# Mutating a minibinder against a bacterial polymerase/histidinol phosphatase domain protein

A phenylalanine on a surface loop is the landmark of this site. Beside it runs a loop rich in aspartate that also carries a methionine, and beyond that lies a helix bearing a tryptophan and several basic residues. The target is a bacterial polymerase/histidinol phosphatase N-terminal domain-containing protein, possibly just one domain of it, and the binder was a helical miniprotein of 69 residues.

Target sequence: MIIDMHVHSDVSDDGMASVETYMKWLAKLRRHYRIDGVVFTEHRLFNHGADYEALAREYDILIFKGTEADTDCGHVLCYGMNDKIVREFDLKNVHLSGRELIQAMEETGGIGIPAHPGRRHIGLVEHLEKGYDIGKYLRAAEQLNGGSSRQENARAQQLVEERKLCGIGGSDAHFVSAVGKFMTEFKRPIRTMHDLVEQLYSGEYRPITLEEARITA

Starting binder: MMTDEEILAAIRARYNQMYDEGDVSAATRQRFLEILAVLKEQASPKEKRIISAVEEELKNLEGADLYDQ

The two are predicted to dock like this:
């Protein structure tokens, strides 16, 4: 199973494309690359009202919803969003506690994963260097991010190795052309968000490049 | 005068139309760049950064293998 874990649609304030435009583009891209799903991790909100079931069936691709939260330790990708998280955390508050969010995600059946941790200001690494206490619920980090420089991704990989985390890959696409640049390869089948979260705790996945997903027939 | 919301909506409408119709021709990209230049003069710093990112994307389409297959 190969999923782009970090995509922004026009629901995000800096995203350009509709989800449907992404699906049309992915239908073309999937002629050459193995891509089974995408997660729309919108900035500072969870899009409760969006229902992508019909679109996912039409294009034969998994479409999941998540959040990229702005926190006091950088951006955090949230998978398995739920009513308890939405009630407890004001996602519009760009200074909400990243430590508390990651803990609450795990306690409510989801997972919180630091996005692009090697980037200045919005990545976890700089905050850890300044003494930020991330606590004991850190399980994974975005090791390959499409919006990061090679050096920023190297810093993310160093964090993953030093703290013995699992690494995910995501494109951080804000344009259709960027989708799939980095993705996550899971060893087991995924059909639901619950399956995705279970696999994220299992550690049975790795970040991959688009080239690694090339169909070799 | 357009608001930031109106500027972003105009950019998105053209961006999505270009991909939805599969028309990424030089003429379409040039018309879009001309519109972006006008919007950029009115845009806030945040929207200027978004517009610059779109301009870079359109230039990359010119120099790369197109996604229209």
């Amino acid at each position: 199973m190969i999923i782009d874990m970090h995509v922004h649609s026009d629901v995000s304030d800096d995203g350009m494309a509709s989800v449907e435009t992404y699906m049309k583009w992915l239908a073309k891209l999937r002629r050459h690359y193995r891509i089974d799903g995408v997660v729309f991790t919108e900035h500072r909100l969870f899009n409760h009202g969006a229902d992508y079931e019909a679109l996912a069936r039409e294009y034969d691709i998994l479409i999941f919803k998540g959040t990229e939260a702005d926190t006091d330790c950088g951006h955090v990708l949230c998978y398995g969003m739920n009513d308890k998280i939405v009630r407890e955390f004001d996602l519009k508050n760009v200074h909400l506690s990243g430590r508390e969010l990651i803990q609450a995600m795990e306690e409510t059946g989801g997972i919180g994963i630091p996005a692009h941790p090697g980037r200045r200001h919005i990545g976890l690494v700089e905050h850890l260097e300044k003494g930020y206490d991330i606590g004991k619920y850190l399980r994974a980090a975005e090791q390959l991010n499409g919006g990061s420089s090679r050096q920023e991704n190297a810093r993310a990989q160093q964090l993953v190795e030093e703290r013995k985390l699992c690494g995910i890959g995501g494109s951080d696409a804000h344009f259709v052309s960027a989708v799939g640049k980095f993705m996550t390869e899971f060893k087991r089948p995924i059909r639901t968000m619950h399956d995705l979260v279970e696999q994220l705790y299992s550690g049975e996945y790795r970040p991959i490049t688009l080239e690694e997903a090339r169909i070799t027939a | 005068m357009m608001t930031d919301e109106e500027i972003l909506a105009a950019i998105r409408a053209r961006y999505n139309q270009m991909y939805d119709e599969g028309d990424v021709s030089a003429a379409t990209r040039q018309r879009f760049l001309e519109i972006l230049a006008v919007l950029k003069e009115q845009a806030s710093p945040k929207e200027k950064r978004i517009i610059s990112a779109v301009e870079e994307e359109l230039k990359n389409l010119e120099g790369a293998d197109l996604y229209d297959q």

Every structure and outcome here was computed, and none was measured at the bench.

At the start, the binder's first helix lay along the target from Asp10 to Lys24, while its third helix covered the target's Asp13, Asp14 and Phe175. A script chose the mutations. Each mutant was built on, and compared with, the best design up to that point, called the working design.

## Ile11Met + Arg12Ser

Both positions lay in the binder's first helix. Ile11 only grazed the target's Met16, while Arg12 hydrogen-bonded to the target backbone at Asp10, Ser12 and Gly15 and packed against Asp10 and Met16. The modelled interface deteriorated, and the mutant was set aside.

The new methionine rested on target Met16 and the serine bonded to that residue's backbone, but the arginine's network was gone. Serine is probably too short to replace a guanidinium group reaching into an acidic loop, although the two mutations were not separated.

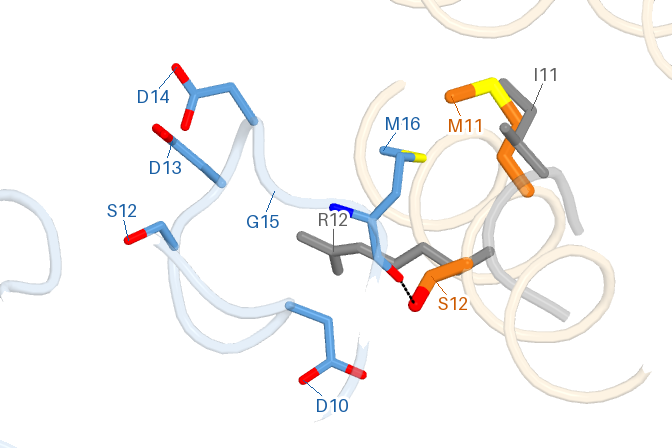
Arg12Ser + Ile11Met beside target Asp10, Ser12, Gly15 and Met16, with old side chains in gray, new ones in orange and target residues in blue. Each close-up shows one of several predicted models, with close polar atoms joined by dashes; the description keeps to bonds found in a majority of the models.

## Glu62Lys

Glu62, in the loop following the binder's third helix, had no steady contact with the target. The predicted effect of reversing its charge was strongly positive, and this mutant became the working design.

The lysine only brushed the target's Trp25 and Ser177, but binder Leu66 now packed on Lys28 and Leu29 of the target helix. The mutation may have helped the binder's tail settle there. The lysine's own contacts did not explain so large a gain.

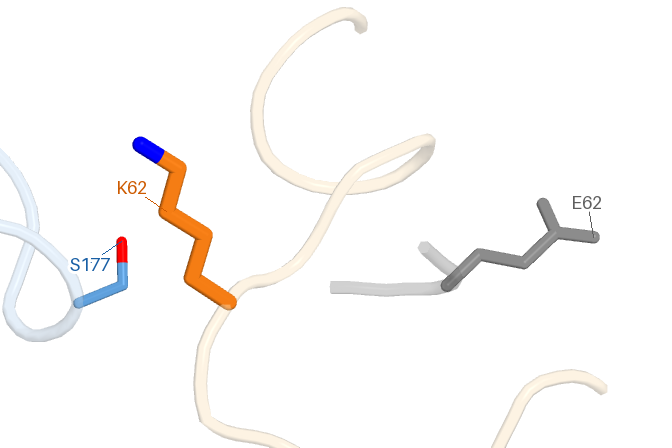
Glu62Lys near target Ser177, with the old binder laid onto the new pose.

## Arg12Gln + Tyr15Leu

Binder Arg12 gripped the backbone of the acidic loop. One turn along, Tyr15 packed on the target's Met16, Ala17 and Phe175 and hydrogen-bonded to the backbone of Val176. The pair was predicted to be severely deleterious and was dropped.

The binder could no longer be placed with confidence. Glutamine lacks arginine's charge and reach, and leucine has neither ring nor hydroxyl, so either loss could have been responsible.

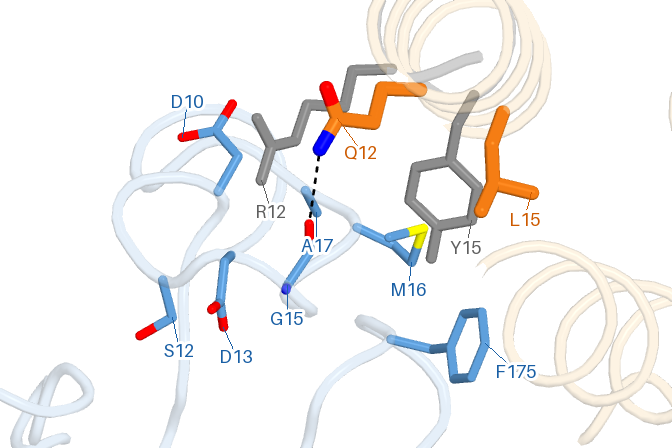
Arg12Gln + Tyr15Leu with target Asp10, Ser12, Gly15, Met16, Ala17 and Phe175.

## Leu8Val + Glu57Lys

Leu8, in the first helix, skimmed the target's Asp13 and Met16. Glu57, in the third, lay against the target's Phe175 and hydrogen-bonded to Ser177. With these mutations the modelled interface deteriorated sharply, so the working design stood.

No reliable pose emerged. Lysine cannot accept a hydrogen bond as a carboxylate does, which may have mattered at the target's Ser177, though the valine could also have disturbed the binder's packing.

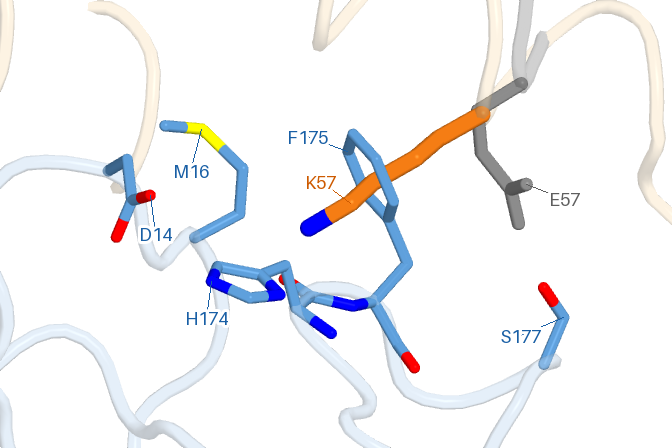
Glu57Lys near target Phe175 and Ser177, with the mutant laid onto the earlier design's pose.

## Glu57Ala

This mutant trimmed Glu57 to a methyl group, removing the side chain that touched the target's Phe175 and bonded to Ser177. The predicted effect was negative, and the glutamate stayed.

Alanine still packed on Phe175 but had nothing to offer Ser177. As the mutation came alone, the lost hydrogen bond was the likeliest cause.

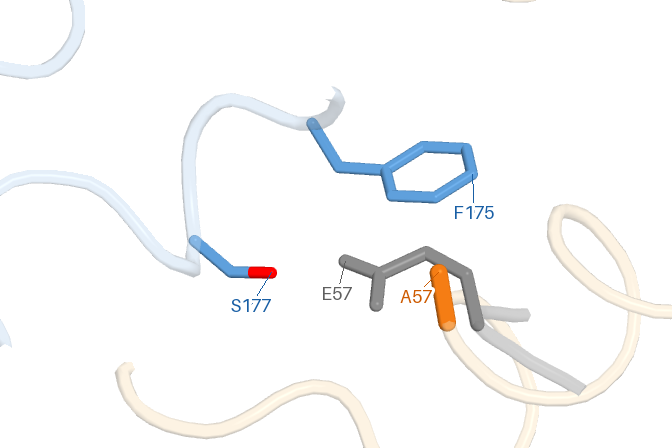
Glu57Ala beside target Phe175 and Ser177.

## Tyr19Val

In the working design, Tyr19 of the first helix packed on the target's Thr21, Trp25 and Val176. Valine there was predicted to be neutral and was not adopted.

It reached the same target residues, while binder Asn16 gained packing on Thr21 and binder Asp20 on Lys24. This patch apparently needed a nonpolar surface more than an aromatic ring.

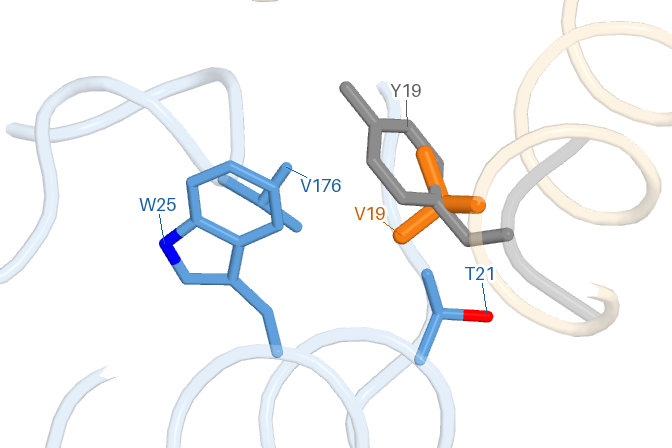
Tyr19Val with target Thr21, Trp25 and Val176.

## Arg12Phe + Gln69Ser

Arg12 donated hydrogen bonds to the backbone of the target's acidic loop, and Gln69, at the binder's C-terminus, made only glancing contact with target Arg31. The predicted effect was strongly negative, and neither mutation was kept.

The model found no convincing placement for the binder. A phenyl ring cannot satisfy backbone carbonyls, which made position 12 the more plausible culprit.

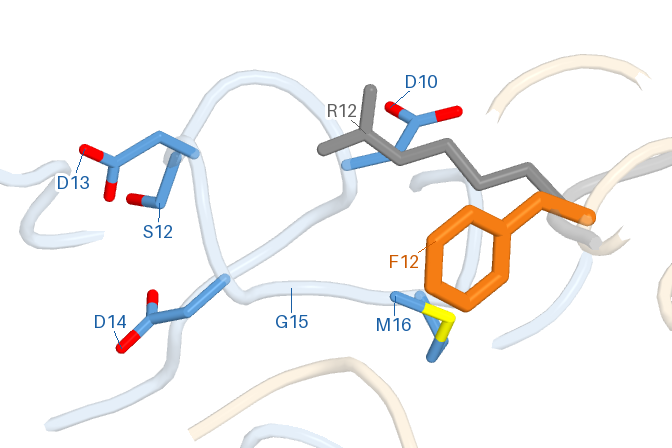
Arg12Phe at the target loop from Asp10 to Met16, with the mutant laid onto the earlier design's pose.

## Val38Pro + Gly63His

Val38, in the binder's second helix, had no lasting target contact, and Gly63, in the tail, only just reached the target's Trp25. The modelled interface improved, and both mutations entered the working design.

His63 packed on Trp25, supplying a ring where glycine had no side chain. Pro38 stayed clear of the target, and binder Lys62 drew near the like charge of target Lys181. The histidine was the more obvious explanation, but an effect of proline on the fold could not be excluded.

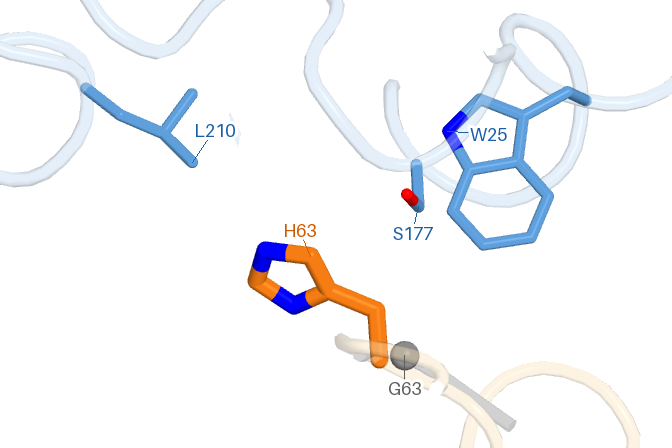
Gly63His with target Trp25, Ser177 and Leu210.

## Tyr15Trp + Ala53Arg

Tyr15 bridged the target's Met16, Ala17 and Phe175 and bonded to the Val176 backbone, while Ala53 of the third helix sat against Phe175. Enlarging both was predicted to be highly deleterious, and the mutant was discarded.

Tryptophan kept the packing partners but lost the backbone hydrogen bond. Arg53 stayed on Phe175 and added a salt bridge to target Asp14, which evidently did not compensate. The missing hydroxyl or the added bulk may have been to blame.

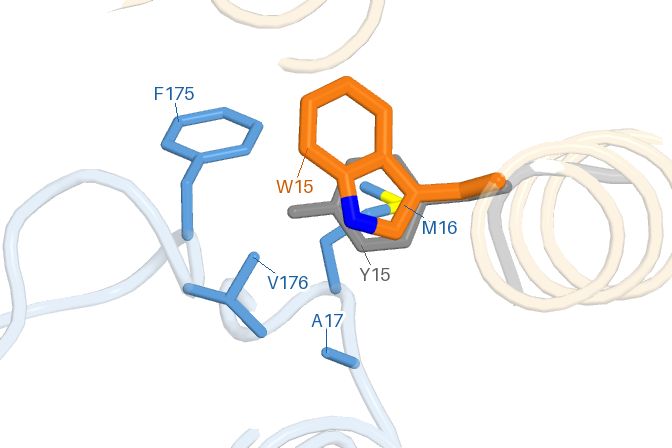
Tyr15Trp among target Met16, Ala17, Phe175 and Val176.

## Tyr15Asn + Val54Leu

Tyr15 and the third helix's Val54 both packed on the target's Met16 and Phe175, with the tyrosine also bonding to the Val176 backbone. The modelled interface deteriorated badly, leaving the working design unchanged.

This mutant had no trustworthy pose. Asparagine can form hydrogen bonds but is probably too short and polar to fill the tyrosine's place, and leucine may have crowded the same patch.

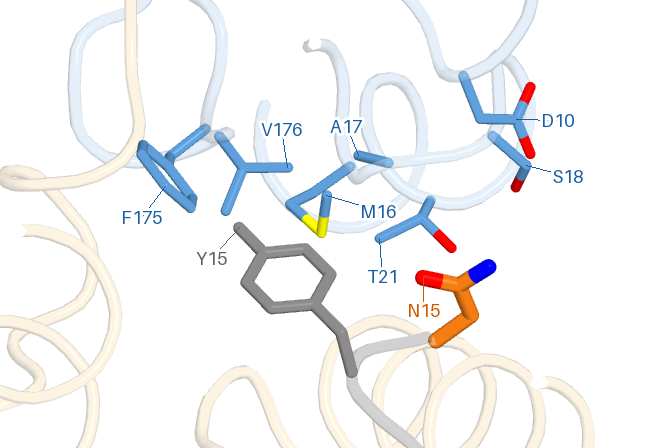
Tyr15Asn near target Met16, Ala17, Phe175 and Val176, with the mutant laid onto the earlier design's pose.

## Tyr15Trp + Ile50Leu

Here tryptophan at Tyr15, the residue spanning the target's Met16, Phe175 and Val176, was paired with leucine at Ile50, which packed on target Asp14 from the third helix. The predicted effect was markedly negative, and the pair was rejected.

Leu50 held Asp14 and added Met16, but Trp15 again lacked the bond to Val176. Binder Asn16 lost its bond to the target's Met16 backbone, and Leu66 slid from the target's Trp25 and Lys28 toward His32. Two similar outcomes with different partners cast suspicion on the tryptophan.

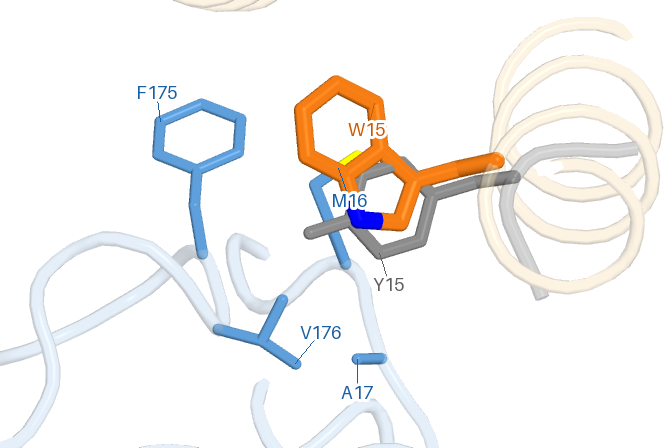
Tyr15Trp with target Met16, Ala17, Phe175 and Val176.

## Ile11Val + Arg12Phe

Binder Ile11 lightly touched the target's Met16, next to Arg12 and its hydrogen bonds into the acidic loop. This combination was predicted to be strongly deleterious and went no further.

Val11 made the same faint contact as isoleucine. Phe12 packed on Met16 but made none of the backbone bonds, and binder Leu66 came off target Trp25. Hydrophobic contact seemed a poor substitute for the arginine's polar network.

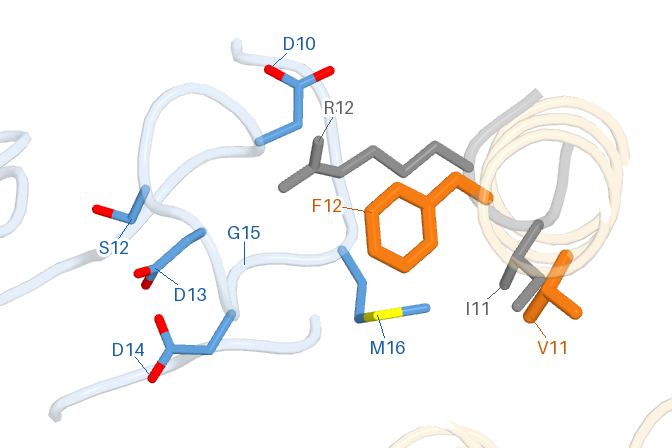
Arg12Phe + Ile11Val beside target Asp10, Ser12, Gly15 and Met16.

## Ile50Met + Leu61Val

Ile50 lay on the target's Asp14, and Leu61, in the binder's tail, brushed target Ser177. The modelled interface deteriorated, so both original residues remained.

Met50 packed on target Met16 instead of Asp14, and Val61 made no steady contact. Binder Asp20 gained a hydrogen bond to target Thr21, apparently too little to offset these changes. Which mutation cost more was unclear.

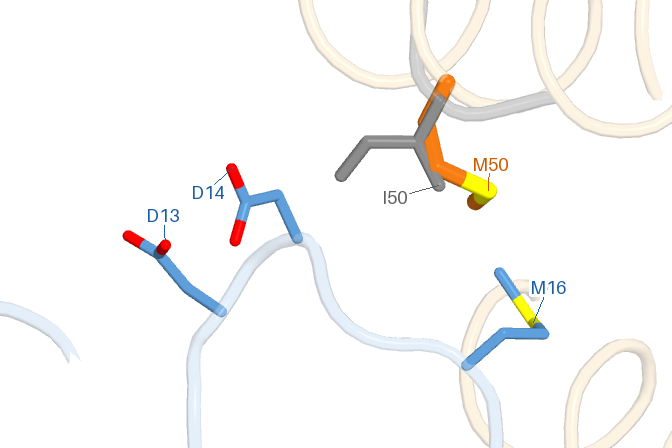
Ile50Met near target Asp13, Asp14 and Met16.

## Tyr19Ile + Ala53Leu

Tyr19 covered the target's Thr21, Trp25 and Val176, and Ala53 touched Phe175. Together the two aliphatic replacements were predicted to be neutral, and the working design was retained.

Both kept their predecessors' partners. Binder Asn16 and Asp20 gained contacts with the target's Thr21 and Lys24, while Leu66 lost Trp25. Both positions seemed to tolerate a branched nonpolar side chain.

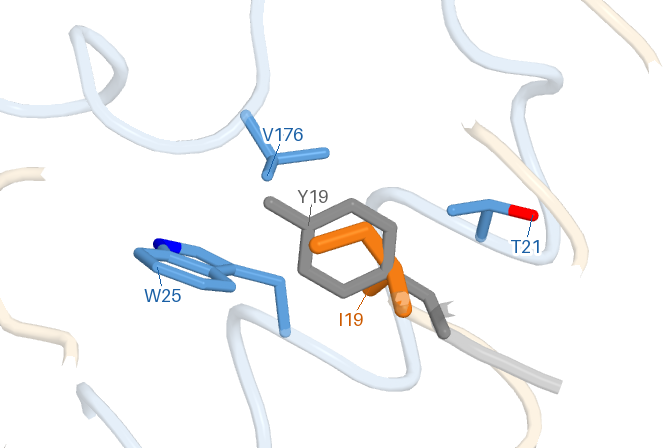
Tyr19Ile with target Thr21, Trp25 and Val176.

## Arg12Met + Lys46Asp

Two positive charges on the binder faced the acidic loop: Arg12, bonded to its backbone, and Lys46 of the third helix, salt-bridged to target Asp13. When both were replaced, the predicted effect was heavily negative, and the mutant was abandoned.

Its position on the target became uncertain. Methionine has length but no hydrogen-bond donors, and an aspartate at position 46 would be expected to repel Asp13. Either could have unseated the binder.

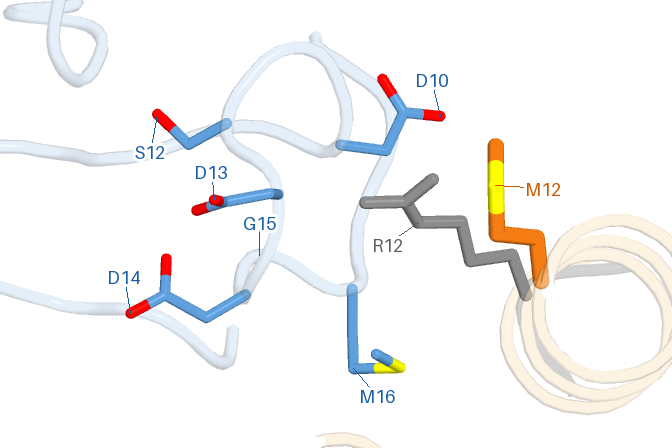
Arg12Met at the target loop from Asp10 to Met16, with the mutant laid onto the earlier design's pose.

## Glu57Ala + Tyr67Phe

Glu57 touched the target's Phe175 and bonded to Ser177, while Tyr67, in the tail, packed on the target's Trp25 and Lys28. The modelled interface deteriorated greatly, and the pair was not carried forward.

Ala57 again lost the Ser177 bond. Phe67 kept its partners, but the tail rearranged: Leu61 met the target's Trp25, His63 met Tyr33, and Leu66 left Trp25 for His32. The drop exceeded that for Glu57Ala alone, so removing the hydroxyl may have added to it, although the working design had changed in between.

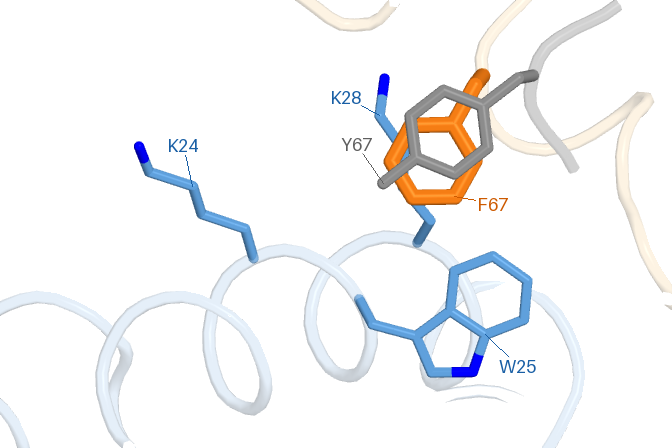
Tyr67Phe beside target Lys24, Trp25 and Lys28.

## Leu66Phe

Leu66, in the binder's tail, nestled among Trp25, Lys28 and Leu29 of the target helix. Phenylalanine was predicted to be deleterious, and leucine was kept.

The ring held on to Leu29 but traded Trp25 and Lys28 for His32 and Tyr33, farther along the helix. It probably fitted the leucine's niche poorly.

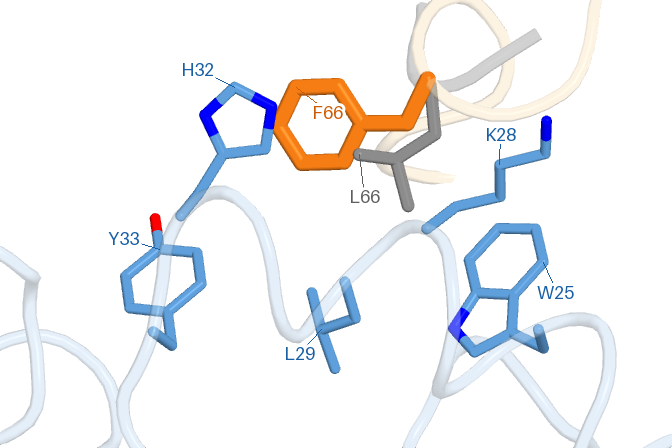
Leu66Phe along target Trp25, Lys28, Leu29, His32 and Tyr33.

## Ile11Val + Tyr19Val

In the first helix, Ile11 grazed the target's Met16, and Tyr19 packed on the target's Thr21, Trp25 and Val176. The predicted effect was positive, and this mutant became the working design.

Val11 still grazed Met16, and Val19 kept Thr21 and Val176 but not Trp25. Binder Asn16 and Asp20 gained contacts with target Thr21, and Lys46 packed on target Asp13. Binder Lys62 moved away from target Lys181, while Leu66 and Tyr67 stopped packing on Lys28. Smaller side chains may have let the helix sit closer. Tyr19Val alone had been neutral in an earlier background, so neither mutation could take sole credit.

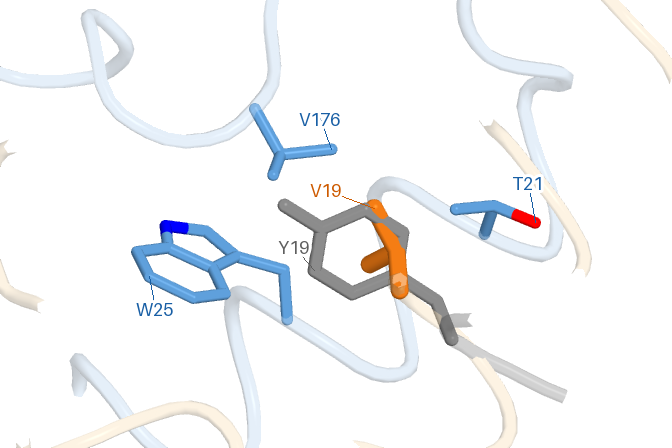
Tyr19Val near target Thr21, Trp25 and Val176.

## The final design

The best design carried Ile11Val + Tyr19Val + Val38Pro + Glu62Lys + Gly63His. Its modelled interface was confidently placed and had improved greatly over the start.

Final binder: MMTDEEILAAVRARYNQMVDEGDVSAATRQRFLEILAPLKEQASPKEKRIISAVEEELKNLKHADLYDQ

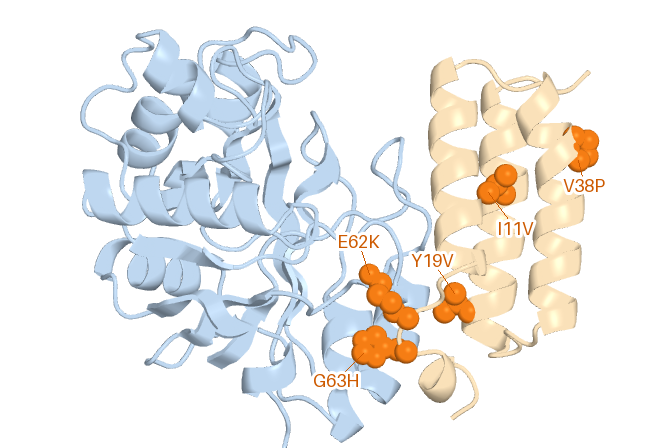
The final complex, with the target in pale blue, the binder in pale orange and side chains that differ from the start as orange spheres.

## What this target wants from a binder

The predictions favored arginine at binder position 12, bonding to the backbone of the target's acidic loop, and tyrosine at 15, packing between the target's Met16 and Phe175 while bonding to the Val176 backbone. Every mutant that replaced either fared worse, though each carried a second mutation. Glutamate at 57 was favored, probably for its bond to target Ser177.

Around this core, the preferred models kept binder Lys46 against target Asp13, Ile50 on Asp14, Val54 on Met16 and Phe175, and the polar Asn16 and Asp20 at the target's Thr21 and Lys24. Position 19 accepted smaller nonpolar residues, and 53 appeared to accept alanine or leucine.

The clearest predicted gain came from lysine in place of glutamate at 62, in a tail that finally set His63, Leu66 and Tyr67 against the target's Trp25. The predictions argued against phenylalanine at 66, tryptophan at 15, alanine at 57, and any exchange of the arginine's hydrogen bonds for hydrophobic bulk.